The binder covers a continuous patch of General stress protein 14 from Succinivibrionaceae, the target, built from the start of one helix, part of a second helix and the loops beside them. The patch is mixed in character: arginines and acids lie close to small nonpolar residues and exposed backbone. The binder is a 68-residue minibinder that meets it with two helices and a C-terminal loop. Nothing described here has been made or tested in a laboratory; the structures are models, and every binding effect is a prediction.

Target sequence: MKTLIIVDHPYFDRSVVNRRWIDELRKYPDDILIHNLQSSYPHAPINVGQEHSLIENNGAVVFQFPLFWFNSPPMLKSWFDTVLTAGWAYKGGNKLEGKHVALAVTTGGAAEKYDVNAGAQYSLEDYVRPYIQALKYCGADFKGVYAFYGANTSEGESVDASAIAVSARNYVDFINNMAMK

Starting binder sequence: SLRADLARLRARLRENPDDLDDADRELFELLASMFAARRGIEDREDAERQAAAAIRSGSFDLSDMVFY

Predicted complex (target, then binder):
């Protein structure tokens, strides 16, 4: 059983952090399956049956996306709206029950902008809580949010290749830990 | 910064391309991966050769990158 990474980034091929994360994960094809929503459905609606099969055939799921306007890109919302159907995910359905799930999120804003102890109004978890709640409502075992902050040259003064590479290696460790427990 | 890292990588690729330290190697591999994706280059070694040439010449364009 692999860990399924559902990645939604509308500019993935030009992405720095999201692409580097996926490049690192591709080193572990026996353990990690990568599913890029934008490239899988460039011109067609999300295939609900195919998404159901991907979820059922894998042991854990991570949703990876950049934070755009304090939320995910729109295709991930469409995935949640269309894939989490009655009779499959809830209302007599149980296909997410006990499934290990997590979010992996990149932000342009520095970590301080999401640190309520440093004066931020809302944490990163606050901004993505609707997704967390939807997964918990379906009975999934939510394992946490993995984050890279400050991925914006206007706000991320010290973003460099070393920090991104360390983040990608730590992402592998996060995935292994959340999938096991 | 990533711009400063690119400038350092360019200088090292011009001087001694076979002797990159770990940080420059990782940056180079990231840029080559992006270069290959944008141009549809499937052969990894060909992508690396073309990316290295673009970086050495100063024609590699960071303005097209989405950092987040």
């Amino acid at each position: 059983m692999k860990t399924l990474i559902i990645v939604d980034h509308p500019y993935f091929d030009r992405s720095v952090v999201n692409r580097r994360w996926i490049d690192e994960l591709r080193k572990y094809p026996d353990d990690i399956l990568i599913h890029n929503l934008q490239s899988s459905y460039p011109h067609a609606p999300i295939n609900v049956g195919q998404e159901h099969s991907l979820i059922e055939n894998n042991g854990a799921v991570v949703f990876q996306f950049p934070l755009f306007w304090f939320n995910s890109p729109p295709m991930l919302k469409s995935w949640f709206d269309t894939v989490l159907t009655a009779g499959w995910a809830y209302k007599g359905g149980n296909k997410l029950e006990g499934k290990h799930v997590a979010l992996a999120v990149t932000t342009g804003g520095a970590a301080e902008k999401y640190d309520v102890n440093a004066g931020a109004q809302y944490s990163l978890e606050d901004y993505v809580r609707p997704y967390i709640q939807a997964l918990k409502y379906c009975g999934a075992d939510f394992k946490g949010v993995y984050a890279f902050y400050g991925a914006n040259t206007s706000e991320g003064e010290s973003v460099d290749a070393s920090a991104i590479a360390v983040s990608a290696r730590n992402y592998v460790d996060f995935i292994n830990n959340m999938a096991m427990k | 910064s990533l711009r400063a890292d690119l400038a350092r990588l360019r200088a090292r690729l011009r001087e001694n391309p076979d002797d990159l330290d770990d940080a420059d190697r990782e940056l180079f591999e990231l840029l080559a991966s992006m270069f290959a994706a944008r141009r549809g280059i499937e052969d990894r070694e060909d992508a690396e050769r073309q990316a290295a040439a673009a970086i050495r010449s100063g024609s590699f364009d960071l303005s097209d990158m989405v950092f987040y």

In the starting model, three parts of the binder do the work. On helix 1, L2 pairs backbone to backbone with target V159, and D5 sits uncomfortably near target D160, since both are acids. On helix 2, L27 rests against target A161, L30 against R20, and M34 against R14, V16 and R19, while S33 hydrogen-bonds to R19 and D23. The C-terminal loop runs alongside the target's backbone: V66 and F67 pair with R14, V16 and V17, M65 covers V16, D64 forms a salt bridge with R14, and the last residue, Y68, reaches F68, T107 and A151. This design is the first reference.

The first step makes the mutation D64V in the C-terminal loop. The score hardly moves, so the reference stays as it is. D64 holds target R14 through a salt bridge; V64 has no charge to offer and makes only marginal contact with that arginine. Elsewhere, E26 now touches A161 and L30 touches V16, while F67 loses its backbone pairing with V17. Losing the salt bridge is probably offset by such small shifts, though the contacts don't prove it.

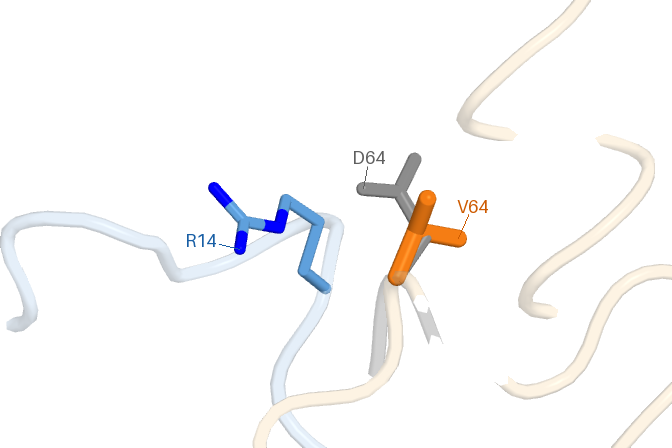
D64V in close-up, with the old side chain in gray, the new one in orange and target residue R14 in blue. Only one of the repeated predictions is pictured each time, with dashes for its possible hydrogen bonds; the description keeps to bonds found in a majority of the models.

The next step changes the binder's last residue, Y68Q. This mutation is favored by the calculation, and the design carrying it becomes the reference. Y68 lies against target F68, T107 and A151, with its backbone hydrogen-bonded to H9. With Q68, the chain end settles differently: its backbone bonds to S15, V17 and N18, and its side chain hydrogen-bonds to T106 and to the backbone of L67, T107 and G108, while still touching P66 and F68. The likely reason is that glutamine's amide can satisfy exposed polar groups that a tyrosine ring leaves unmet here.

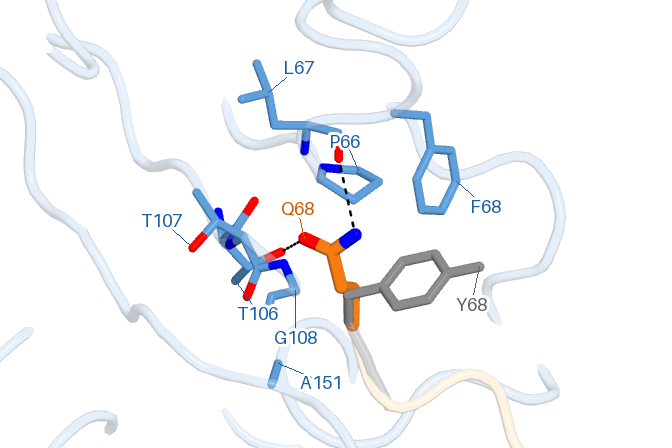
Y68Q in close-up, with target residues P66, L67, F68, T106, T107, G108 and A151.

Three mutations come together in the following step: L30F and M34R on helix 2, and Q68P at the chain end. The combination is much inferior by the score, and the reference is kept. In the reference, L30 leans on target R20, M34 on V16, and Q68 holds its network of hydrogen bonds. The model of the triple mutant is too uncertain to read new contacts from, so it can't show which change does the harm. One plausible contributor is the arginine at 34, which places a positive charge in a neighborhood that already holds target R14 and R19.

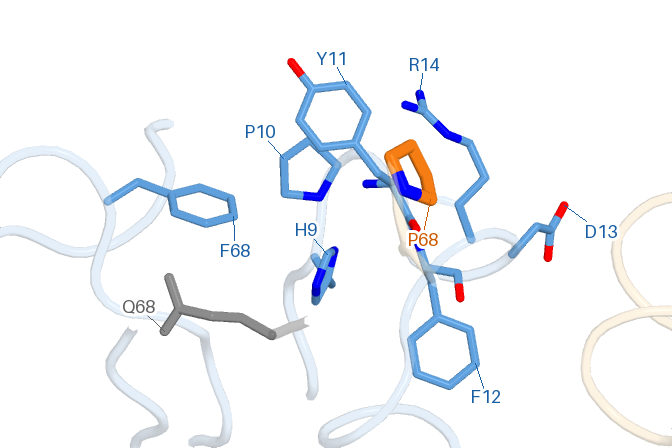
Q68P in close-up, with the variant laid onto the earlier design's pose, near target residues H9, P10, Y11, F12, D13, R14 and F68.

On helix 2, L27T is tried alone. It is expected to be a much stronger binder than the reference, and it takes over that role. This is surprising from the contacts: L27 rests against target A161, whereas the smaller, more polar T27 only grazes it. L30 now touches A161 as well, and F67 exchanges a contact with T153 for one with S158. None of this accounts for so large a gain, so the cause stays open.

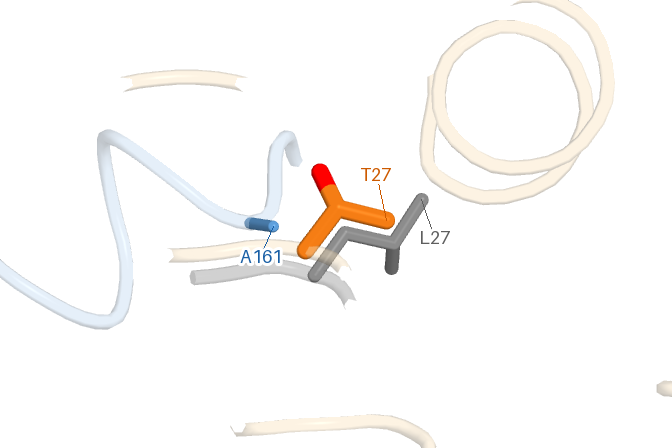
L27T in close-up, with target residue A161.

Q68P now returns by itself. The predicted effect is strongly negative, and the reference keeps Q68. P68 retains the backbone hydrogen bonds to S15, V17 and N18, but its side chain has no polar group, so the bonds that Q68 makes to T106 and to the backbone of L67, T106 and G108 all disappear. What remains is contact with F68 and A151. D64 also loses its salt bridge with R14, and M65 its contact with V16. The loss of side-chain hydrogen bonding is the simplest explanation, and it shows that proline at this position is enough on its own to spoil the prediction.

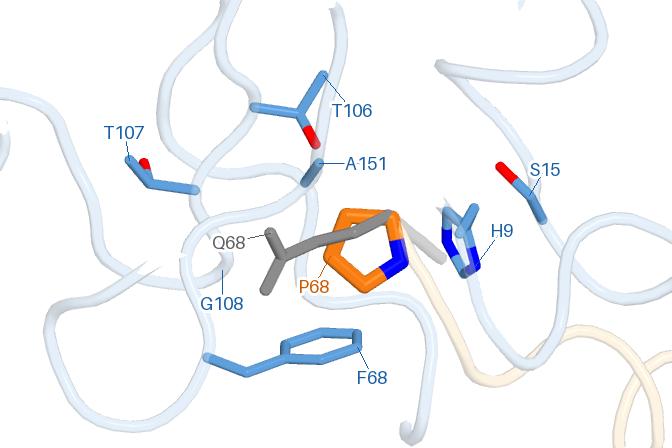
Q68P in close-up, with target residues H9, S15, F68, T106, T107, G108 and A151.

The mutation M34V, in the middle of helix 2, comes next. It is computed to be favorable, and V34 joins the reference. M34 lies against target V16; V34, shorter and branched, lies against R14 and R19 instead. Nearby, binder R38 gains a salt bridge with target D13, while D64 gives up a backbone hydrogen bond to R14. A compact nonpolar side chain probably suits this spot between the arginines, touching them without adding charge.

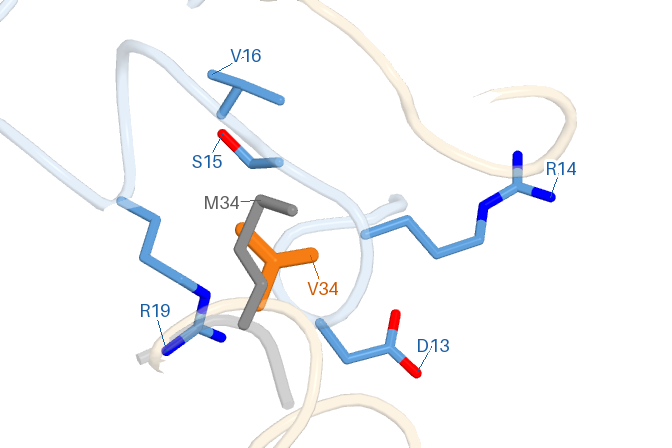
M34V in close-up, with target residues D13, R14, S15, V16 and R19.

A second triple change follows: L2T on helix 1, T27I on helix 2 and F67L in the loop. The calculation strongly disfavors it, and the reference doesn't change. T2 loses the backbone pairing that L2 makes with target V159. I27 makes less contact with A161 than T27 does, despite being greasier. L67 keeps its backbone pairing with V17 and its contacts with A151 and N152, but no longer reaches S158. D5 also drifts from D160 and A161 to bond with S158. Helix 1 appears to lose its footing, but the three mutations can't be separated.

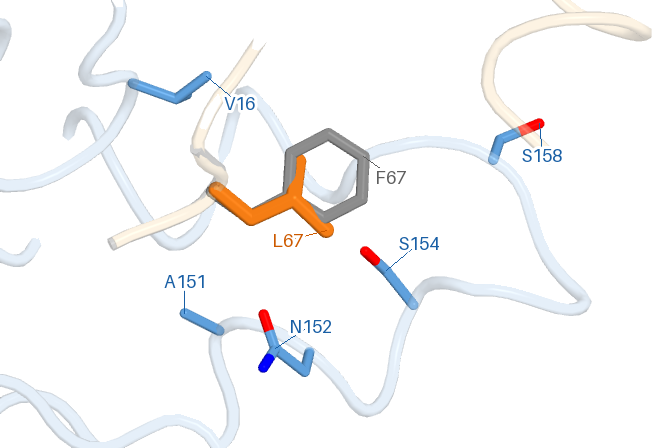
F67L in close-up, with target residues V16, A151, N152, S154 and S158.

Helix 1 is then changed alone, with D5N. The prediction is essentially unchanged, and D5 stays in the reference. D5 touches target D160 and hydrogen-bonds to the backbone of A161, although its negative charge sits close to that of D160. N5 is almost the same size without the charge; it keeps the bond to A161 and adds one to D160 itself. Relieving the repulsion looks sensible on paper, yet it brings no clear predicted gain, and the contacts don't say why.

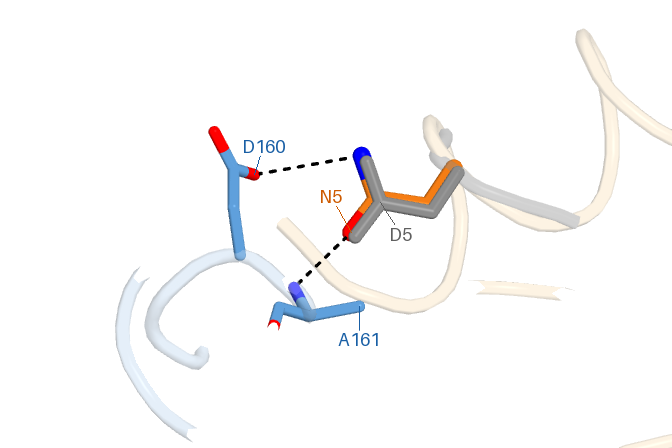
D5N in close-up, with target residues D160 and A161.

R3K, also on helix 1, is another single mutation. It scores level with the reference, which remains in place. R3 only skims target G156, and K3 only skims E155. Both side chains are long and positively charged, and neither makes a firm contact, so a neutral result is what one would expect at the edge of an interface.

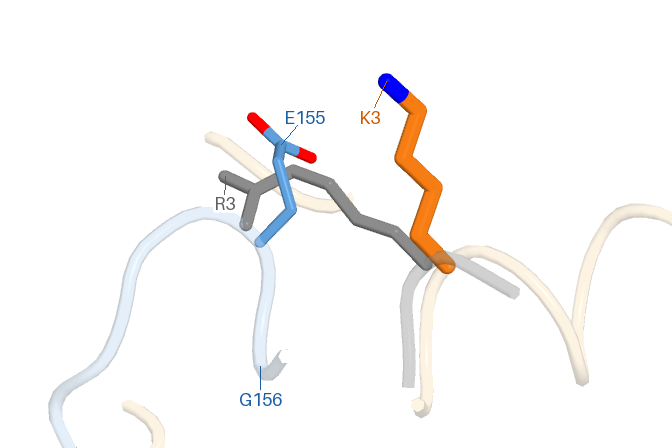
R3K in close-up, with target residues E155 and G156.

Back on helix 2, the mutation is T27P. It is predicted to be a far weaker binder, and T27 is retained. The direct contact hardly differs, since both T27 and P27 touch target A161. The changes lie around it: D5 loses its contact with D160, V34 moves from R19 toward V16, and R38 no longer touches D13. Proline lacks the backbone hydrogen that helices use to hold themselves together, so the damage is probably to the helix rather than to the contact at A161.

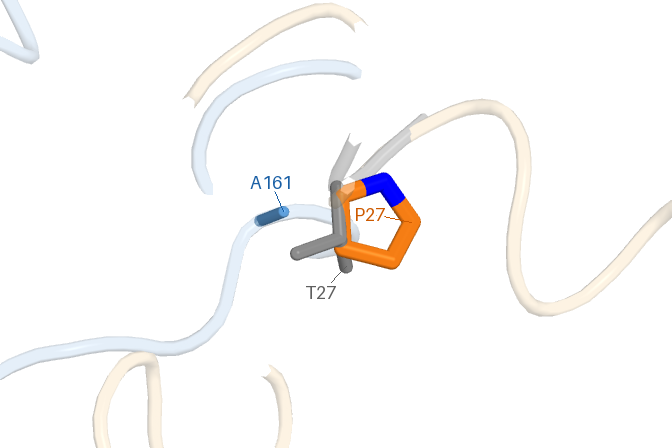
T27P in close-up, with target residue A161.

L2Y places a large aromatic residue near the start of helix 1. By the score it is far inferior, so L2 stays. Y2 touches more of the target than L2 does, reaching E157, S158 and V159, but the backbone pairing with V159 is gone. D5 loses its contact with D160 and its hydrogen bond to A161 as well. The bulkier ring probably pushes this end of the helix out of its place, and the extra contact doesn't make up for it.

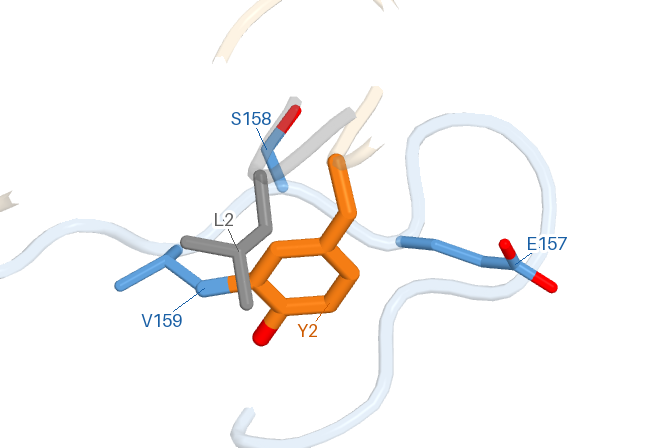
L2Y in close-up, with the old binder laid onto the new pose, near target residues E157, S158 and V159.

Position 5 is tested again, this time with D5R, which reverses the charge. Charge alone would suggest an improvement opposite target D160, but the computed effect is heavily unfavorable, and D5 remains. R5 makes only slight contact with D160 and loses the hydrogen bond to the backbone of A161 that both D5 and N5 make. Arginine is much longer than either, so size probably matters more here than opposite charge.

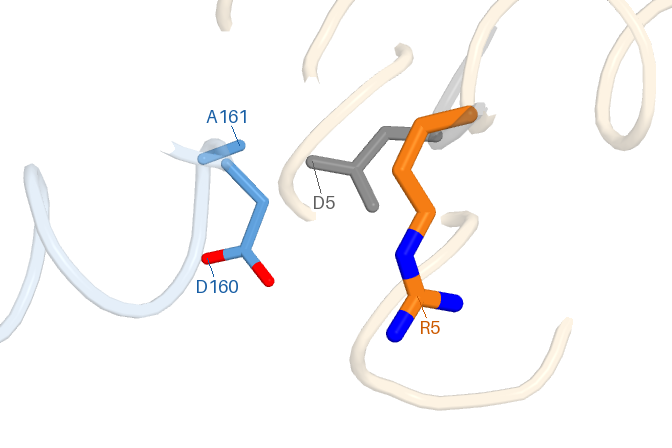
D5R in close-up, with target residues D160 and A161.

At the chain end, the mutation is now Q68F. It is strongly disfavored by the calculation, and the reference still ends in glutamine. F68 has plenty of contact, lying against target P66, F68, T106, T107, G108, A151 and N152. It has no polar group, however, so every side-chain hydrogen bond is lost, and its backbone bonds to H9 rather than to S15, V17 and N18. The original Y68 also bonded to H9. An aromatic ring seems to fill the space while leaving the polar groups around it unsatisfied.

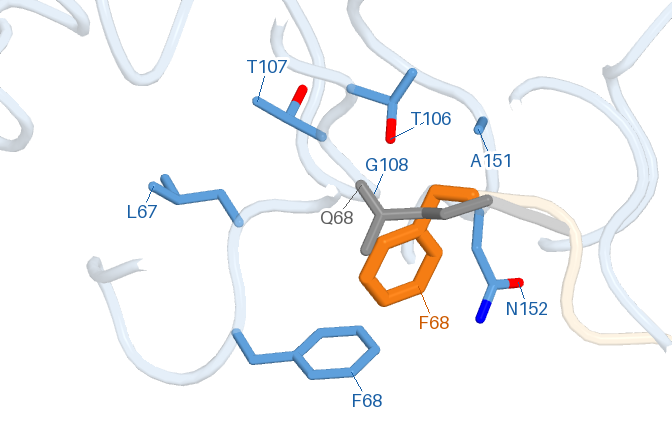
Q68F in close-up, with target residues L67, F68, T106, T107, G108, A151 and N152.

Q68F appears again, together with D5S on helix 1 and E26H on helix 2. This design is expected to be a much weaker binder, and it is set aside. In the reference, E26 forms salt bridges with target R20 and R169, which a histidine would be unlikely to match. The model is too unsure to give reliable new contacts. Q68F is already very unfavorable alone, so this step says little about S5 or H26.

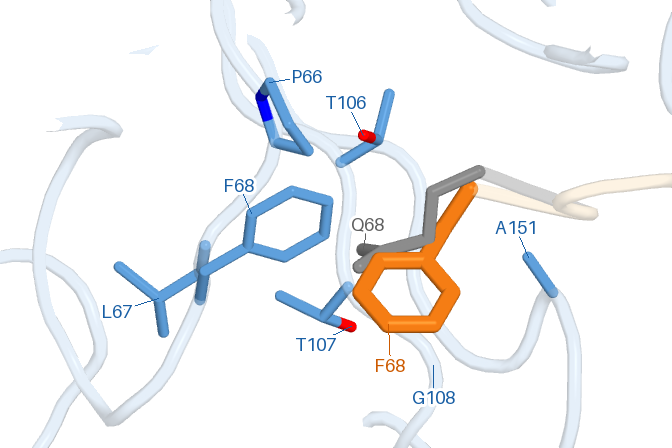
Q68F in close-up, with target residues P66, L67, F68, T106, T107, G108 and A151.

In the loop, M65Q swaps a nonpolar side chain for a polar one of similar length. It is inferior by the score, and M65 is kept. M65 covers target V16; Q65 just brushes V16 and R14, and V34 loses its contacts with R14 and R19. V16 is nonpolar and offers an amide side chain little, which probably explains the decline.

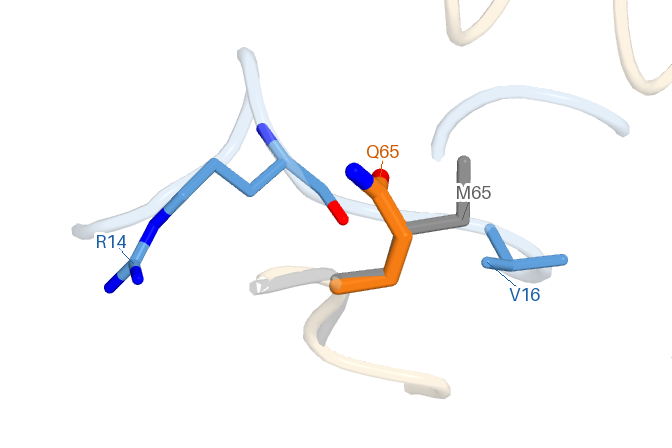
M65Q in close-up, with target residues R14 and V16.

Another step combines D5Q on helix 1 with E26D and R38M on helix 2. The predicted effect is positive, and this design becomes the reference. Q5 hydrogen-bonds to D160 while keeping its bond to the backbone of A161, and the like charge is gone. D26 gives up the salt bridges with R20 and R169 but touches A161, S162 and A165 and hydrogen-bonds to S162; E29 now pairs with R20. M38 loses the salt bridge with D13 and keeps its contact with R14. N5 alone is neutral, so removing the charge at 5 may not be the whole story, but the mutations aren't separated and none can take the credit.

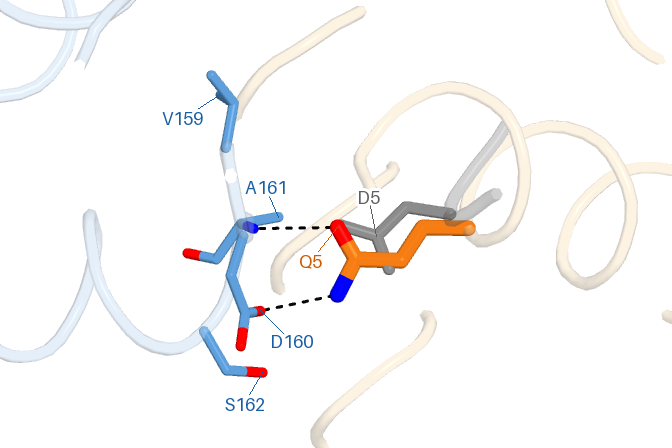
D5Q in close-up, with target residues V159, D160, A161 and S162.

That last reference is the best design of the run, and by the calculation it is far superior to the starting one. It differs from it by D5Q, E26D, L27T, M34V, R38M and Y68Q.

Final binder sequence: SLRAQLARLRARLRENPDDLDDADRDTFELLASVFAAMRGIEDREDAERQAAAAIRSGSFDLSDMVFQ

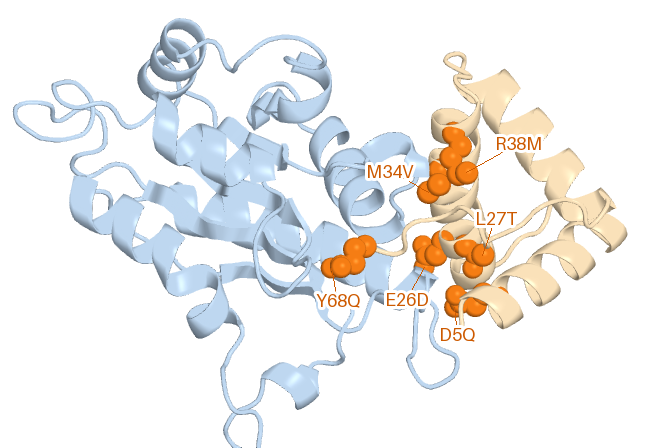
The whole final complex, with the target in pale blue, the binder in pale orange and the side chains that differ from the start as orange spheres.

For this target, the predictions favor a binder whose C-terminal loop follows the target's backbone and ends in a side chain able to hydrogen-bond. Position 68 gives the clearest lesson: glutamine is preferred over tyrosine, while proline and phenylalanine are each strongly disfavored. Just before it, V66 and F67 pair with the backbone of R14, V16 and V17, and position 65 favors nonpolar methionine over glutamine against V16.

On helix 2, position 34 favors a compact nonpolar valine near R14, V16 and R19. Position 27 favors threonine over leucine, for reasons the contacts don't reveal, and proline should be avoided there. On helix 1, L2 is best left alone, as tyrosine costs the backbone pairing with V159. Position 5 suits a modest side chain that can hydrogen-bond to the backbone of A161; aspartate and asparagine score alike, glutamine appears only within a favorable combination, and arginine is strongly disfavored. The aspartate at 26 and methionine at 38 share that same uncertainty. Positions 3 and 64 tolerate the single changes tried, so they offer little leverage. Overall, the predictions reward matching polar groups and keeping the helices seated more than they reward adding bulk or opposite charge.